Recognition of a charged helical surface on NrdH-redoxin

A surface crowded with charges is difficult to recognize, because a binder must displace water from those groups and offer well-placed partners in return. The site considered here, on NrdH-redoxin from Bacillaceae, was largely helical and mixed acidic and basic side chains with a few nonpolar and aromatic ones. The binder was a 69-residue miniprotein.

Target sequence: MEVTLYTRPGCTLCEEARQDIEALAEDYEFQFRQVNIDEDPVLLEKYSSRIPVVAIDGEEVLVTRVSRYRFRKALEARQGRAVAGKESVDRER

Starting binder: NNLNLSKRGKEFRAKLEKLVIIAETERSRKTALKVLKKMSELAEIYEGKQAEKIFEEYYDYIFKEFIRQ

Folding the sequences together gives this model.
């Protein structure tokens, strides 16, 4: 499962989205990549007014309003769909 | 819920989920402010670093969604 954040330099909301995604990487297994839309005119046209945009396996799941809560829900919906047989693990500290 | 939560952490998250439902159903700033107050009161009961992490997640969601333009 690959998570892509479409971002640009100086985007404060994008930096908050990055931090929220990284915070959940401790609890969920996924590969994370960031894409700077300024480097591609096609991406800039598609995303410049919509960033931050979060995609999971190429599907846009969050647009502009990103939070840890919304991202967690998106991850869990994908895990429920992709790995219906995997059980929750009670792990205590 | 989350694979890494303790039993007490799962209880806290469940209570916050119920408050989220109230805010999402009403979708008013007034109700959202009451929800944030109740979340803060619960956080005092469920003290600890895991509870703080859970609280920040839910509080920020309500604030961003229903309070901040």
């Amino acid at each position: 499962m690959e998570v892509t954040l479409y971002t640009r330099p100086g985007c404060t909301l994008c930096e908050e989205a990055r931090q929220d995604i990284e915070a959940l990487a401790e609890d969920y297994e996924f590969q994370f990549r960031q894409v700077n839309i300024d480097e591609d005119p096609v991406l800039l046209e598609k995303y410049s007014s919509r960033i931050p945009v979060v995609a999971i396996d190429g599907e846009e799941v969050l647009v502009t309003r990103v939070s840890r809560y919304r991202f967690r829900k998106a991850l869990e919906a994908r895990q429920g769909r992709a790995v219906a047989g995997k059980e929750s693990v009670d792990r205590e500290r | 819920n989350n694979l890494n939560l303790s039993k007490r952490g799962k209880e806290f998250r469940a209570k916050l989920e119920k408050l989220v439902i109230i805010a999402e159903t009403e979708r008013s700033r007034k109700t959202a402010l009451k929800v944030l107050k109740k979340m803060s009161e619960l956080a005092e009961i469920y003290e600890g670093k895991q509870a703080e992490k859970i609280f920040e997640e839910y509080y920020d969601y309500i604030f961003k969604e229903f309070i901040r333009q």

All structures and binding effects were model predictions, and experiments might show otherwise. Each mutant was made from, and compared with, the best design so far, called the parent. Residues belong to the binder unless marked as the target's. The starting binder could not be placed on the target with confidence.

Mutant 1. The predicted outcome of L3F for engagement of the target was essentially no change. The aromatic ring, in the loop near the N terminus, found no consistent partner on the target, and the parent was kept.

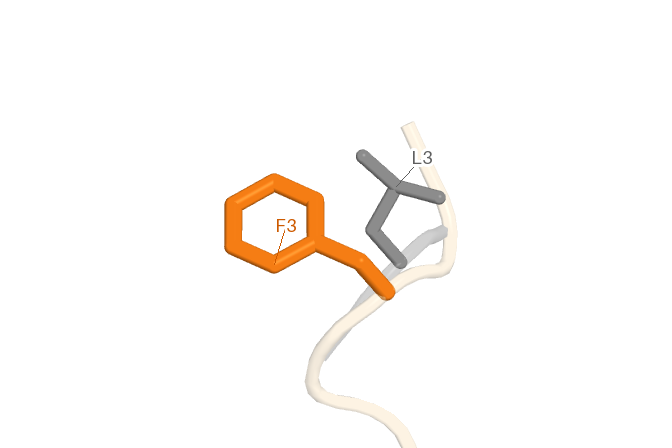
The L3F site, with no target residue in range and the old binder overlaid on the new pose; close-ups show old side chains in gray, new ones in orange and target residues in blue. Each close-up shows one of several predicted models, with close polar atoms joined by dashes; the description keeps to bonds found in a majority of the models.

Mutant 2. E17L/K64E was expected to weaken binding. The pair removed a charge from helix 1 and reversed one on helix 3. Neither mutant nor parent had a reliable binding mode, so contacts could not explain the loss. Both replacements were dropped.

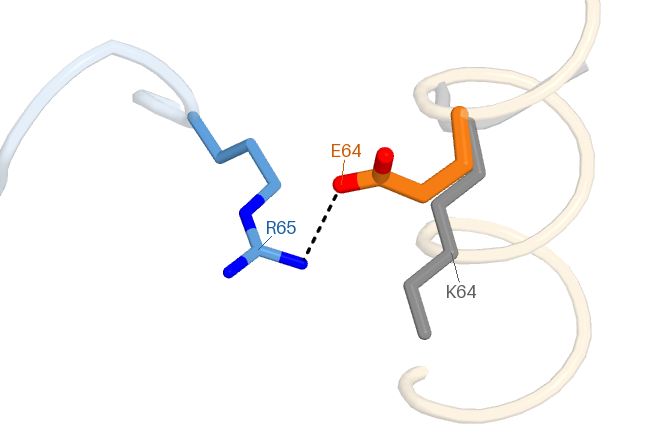
K64E and target R65, with the old binder overlaid on the new pose.

Mutant 3. With R13K, modelled binding moved neither up nor down relative to the parent. Lysine preserved the positive charge on helix 1 but made no lasting contact with the target. Arginine stayed.

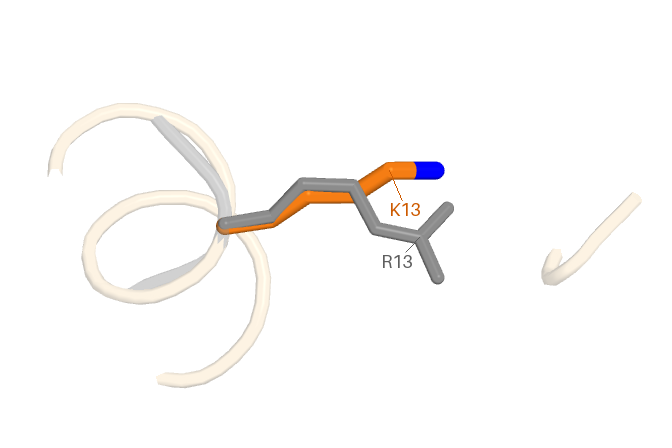
R13K in an overlay of old and new binders, with no target residue in range.

Mutant 4. The computed outcome of K53S/Y58F was a loss. Helix 3 gave up a positive charge and a phenolic hydroxyl, but the docking remained uncertain and neither replacement could be blamed individually. The parent stood.

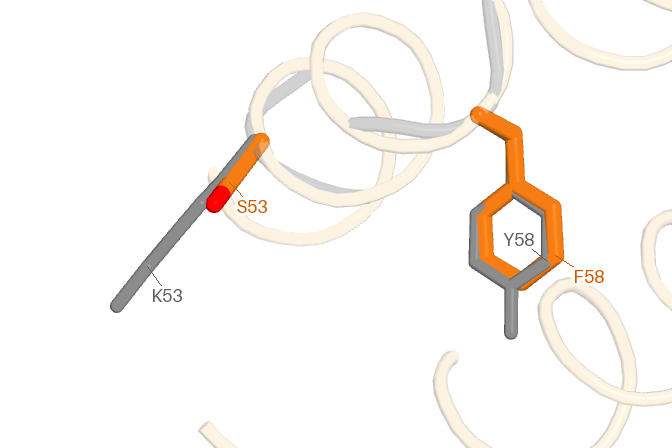
K53S/Y58F in an overlay of old and new binders, with no target residue in range.

Mutant 5. E57K/K64P was predicted to weaken binding and was discarded. Both replacements lay in helix 3, where proline, lacking a backbone NH, could have disrupted the helix. No dependable pose was available to separate that effect from the charge reversal.

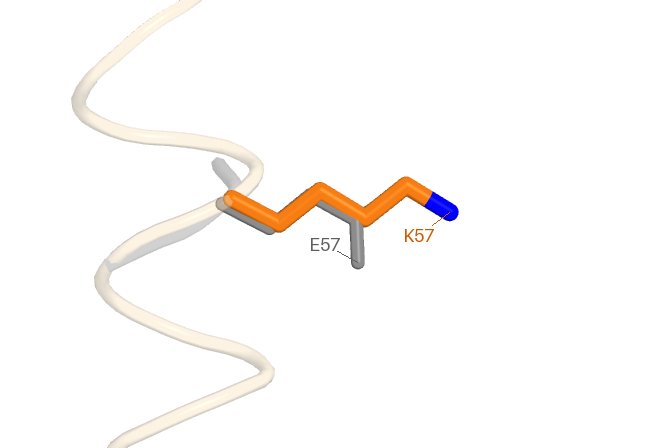
E57K in an overlay of old and new binders, with no target residue in range.

Mutant 6. After K64E alone, predicted binding moved downward. The complex was still poorly defined, but this charge reversal was unfavorable by itself and might have accounted for the loss in mutant 2. Lysine was retained.

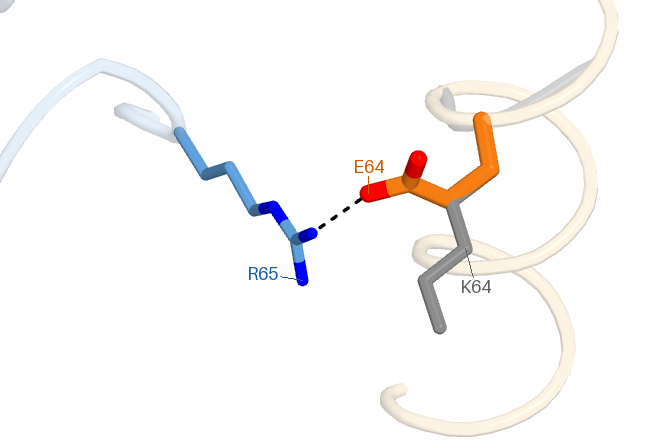
The single replacement K64E and target R65, with the old binder overlaid on the new pose.

Mutant 7. The modelled outcome of G9A was a large improvement, and this mutant became the parent. A defined complex emerged, although A9 itself made no persistent contact with the target. Alanine favors helices much more than glycine does, so the added methyl group may have steadied helix 1 and helped to organize the binding face.

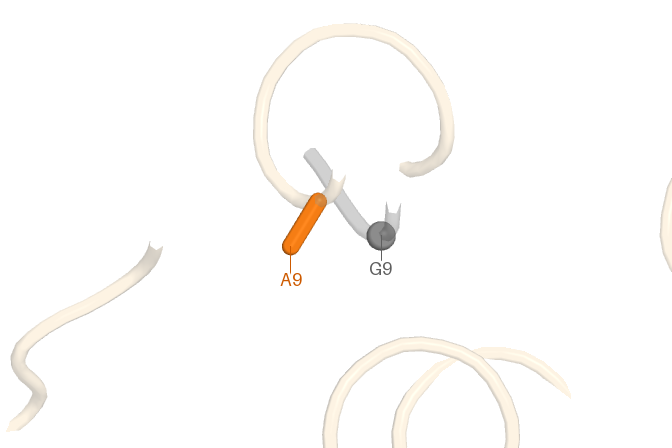
G9A, with no target residue close enough to be drawn.

Mutant 8. K10R/E57R was expected to weaken binding greatly. In the parent, K10 on helix 1 had no regular partner, whereas E57 on helix 3 lay against target R68, Y69 and R72 and formed a salt bridge with the last. The mutant had no reliable pose and was rejected. Placing an arginine between two target arginines was the likelier cause, though that replacement was not isolated.

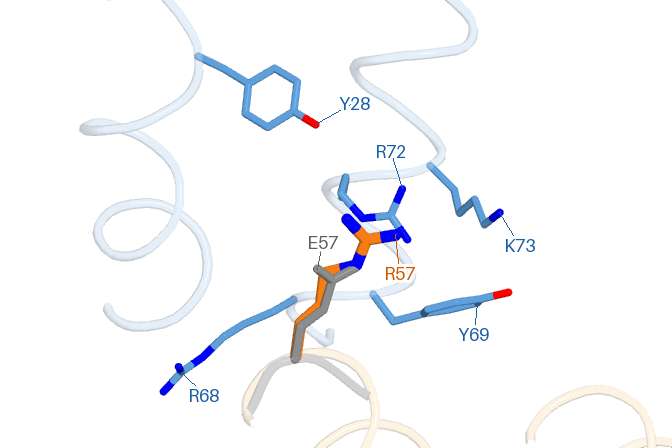
E57R overlaid on the parent's pose, with target Y28, R68, Y69, R72 and K73.

Mutant 9. With K64R, computed binding stayed about level. Lysine had paired with target D20; arginine kept that salt bridge, packed against and paired with target E16, and hydrogen-bonded to the backbone of target V66. Elsewhere, V20 met target Y69, but K53 lost its bridge to target E26. Either cation appeared to suit this acidic patch, and the parent was kept.

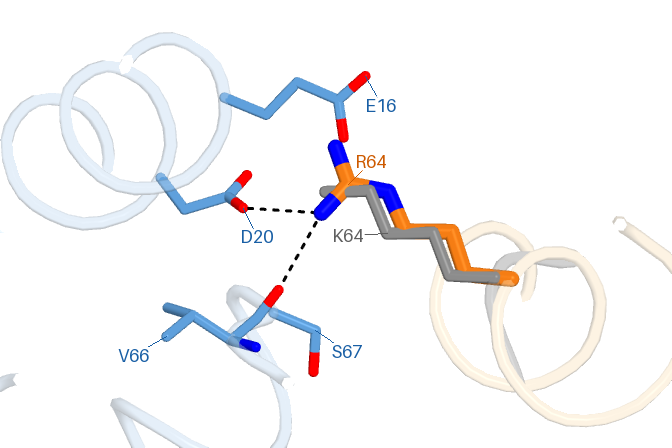
K64R with target E16, D20, V66 and S67.

Mutant 10. The predicted outcome of K53Y was no appreciable change. On helix 3, salt bridges to target E26 and D27 gave way to a hydrogen bond with target D27. A neutral donor apparently sufficed here, perhaps because exposed ion pairs contribute little in water. Tyrosine was not adopted.

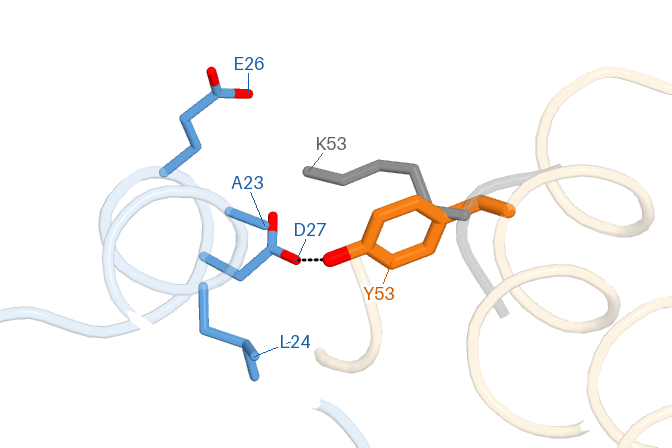
K53Y with target A23, L24, E26 and D27.

Mutant 11. R13H/E47K was expected to improve binding, and it became the parent. R13 had sat close to the like-charged target R72, which the mostly neutral histidine only grazed. E17 gained packing against target Y69, while loop position 47 had no stable contact before or after. Reduced repulsion was plausible, as was a longer-range effect of the added positive charge, but the two replacements could not be separated.

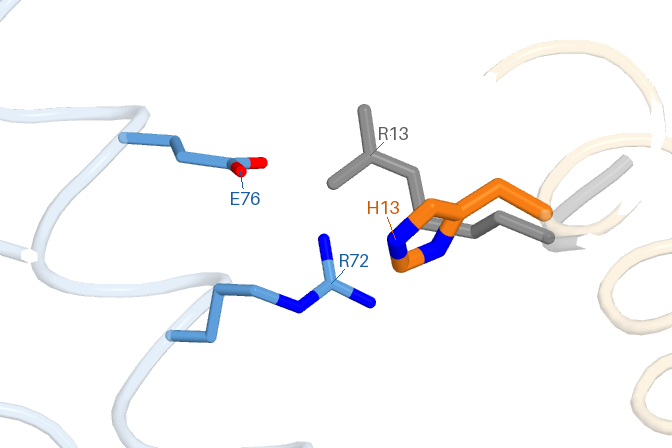
R13H with target R72 and E76.

Mutant 12. After K53L/E57R, modelled binding fell steeply, and the mutant was set aside. The parent's salt bridges from K53 to target E26 and D27, and from E57 to target R72, disappeared along with any well-defined pose. E57R had now featured in two large losses, which pointed to repulsion at position 57 without clearing the leucine.

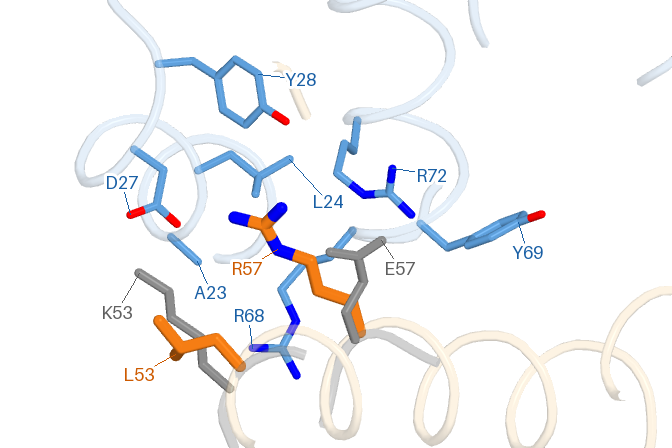
K53L/E57R overlaid on the parent's pose, with target A23, L24, D27, Y28, R68, Y69 and R72.

Mutant 13. The computed outcome of N2G/Y61W was a large loss. N2, in the terminal loop, had only brushed target D27, while Y61 on helix 3 had packed against target Y69 and R70. The mutant could not be docked with confidence and was dropped. The larger indole may have fitted poorly, although an effect of the glycine could not be excluded.

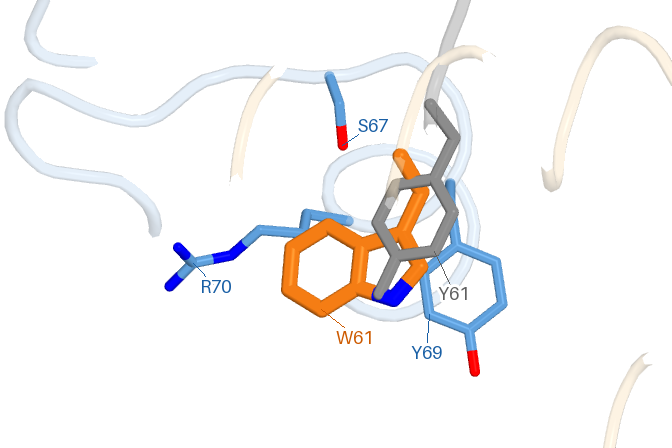
Y61W with target S67, Y69 and R70.

Mutant 14. Y58L/E65Q, both on helix 3, was predicted to weaken binding markedly and was not kept. Leucine still packed against target Y69 but lacked the tyrosine's hydrogen bond to target R72. Glutamine exchanged salt bridges with target R65 and R70 for a backbone hydrogen bond to the former. E17 also lost its bridge to target R72, and K53 its bridges to target E26 and D27. Poorer pairing with the target's arginines probably mattered, though the share of each replacement was unknown.

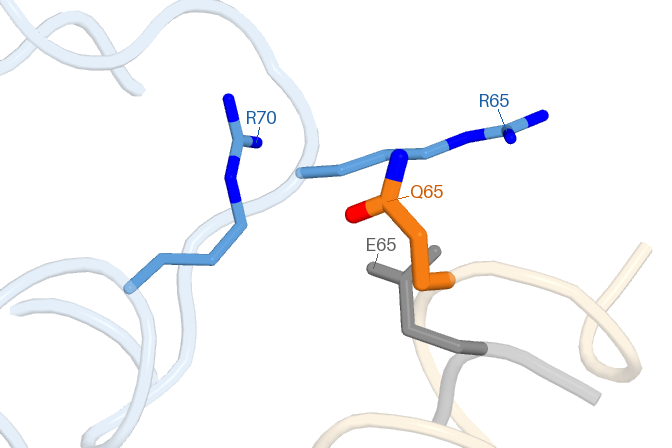
E65Q with target R65 and R70.

Mutant 15. With H13R/D60Q, modelled binding moved upward, giving a new parent. On helix 3, D60 had lain near the like-charged target D20; glutamine hydrogen-bonded to that carboxylate and preserved a bond to the backbone of target R68. The restored R13 again approached target R72 but now paired with target E76. K64 gained a bridge to target E16 and a bond to the backbone of target V66, while E17 lost its bridge to target R72. Turning an acid–acid repulsion into a hydrogen bond was a reasonable explanation, but it was not tested alone. The return of arginine also cautioned against crediting histidine for mutant 11.

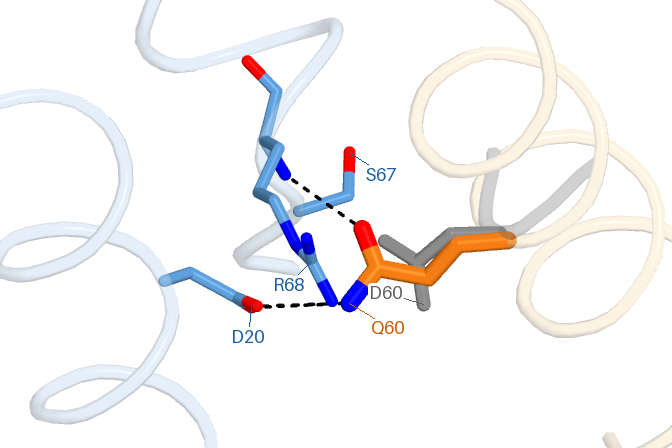
D60Q with target D20, S67 and R68.

Mutant 16. The predicted outcome of L3I was little or no change. Leucine had lacked a steady partner, and isoleucine made only glancing contact with target D27. As in mutant 1, this loop position seemed peripheral, and the parent stood.

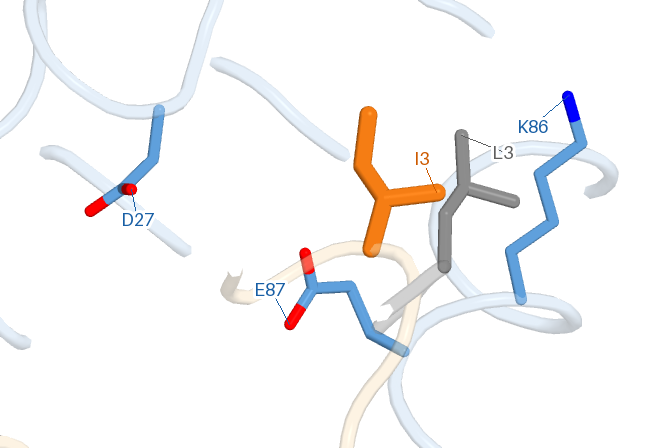
L3I with target D27, K86 and E87, with the old binder overlaid on the new pose.

The best design overall was mutant 15, which differed from the start by G9A/E47K/D60Q. It had a confidently modelled interface and far better predicted binding.

Final binder: NNLNLSKRAKEFRAKLEKLVIIAETERSRKTALKVLKKMSELAEIYKGKQAEKIFEEYYQYIFKEFIRQ

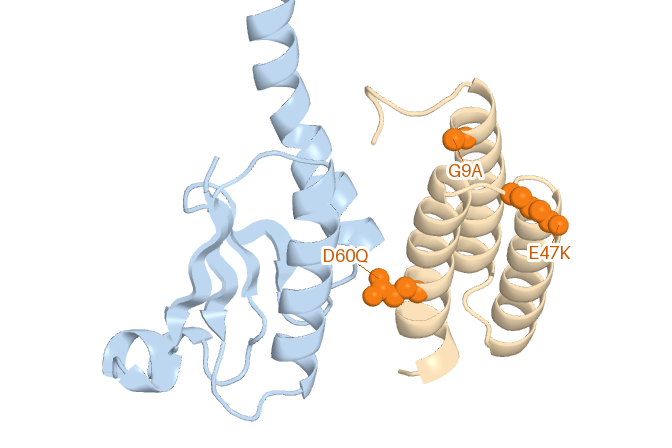
The final complex, with the target in pale blue, the binder in pale orange and side chains that differ from the start as orange spheres.

The predictions favored an interface carried by helix 3, with aromatic packing flanked by matched charges. Y58 and Y61, joined by E57, E17 and V20, packed against target Y69. The target's basic residues were met by acids and a hydroxyl: E57 and Y58 at target R72, E65 at target R65 and R70, and E17 at target K73. Its acidic residues were met by cations or neutral donors: lysine or arginine at 64 for target E16 and D20, Q60 for target D20, and lysine or tyrosine at 53 for target D27. The binder's own R68 added a bridge to target E16, and N2 and R13 engaged target E76.

The clearest single gain in predicted binding came from helix-favoring alanine at position 9, which made no steady contact. The models disfavored an acid at 64 and, on the evidence of paired replacements only, a positive charge at 57, tryptophan at 61, and removal of the hydroxyl at 58 or the charge at 65.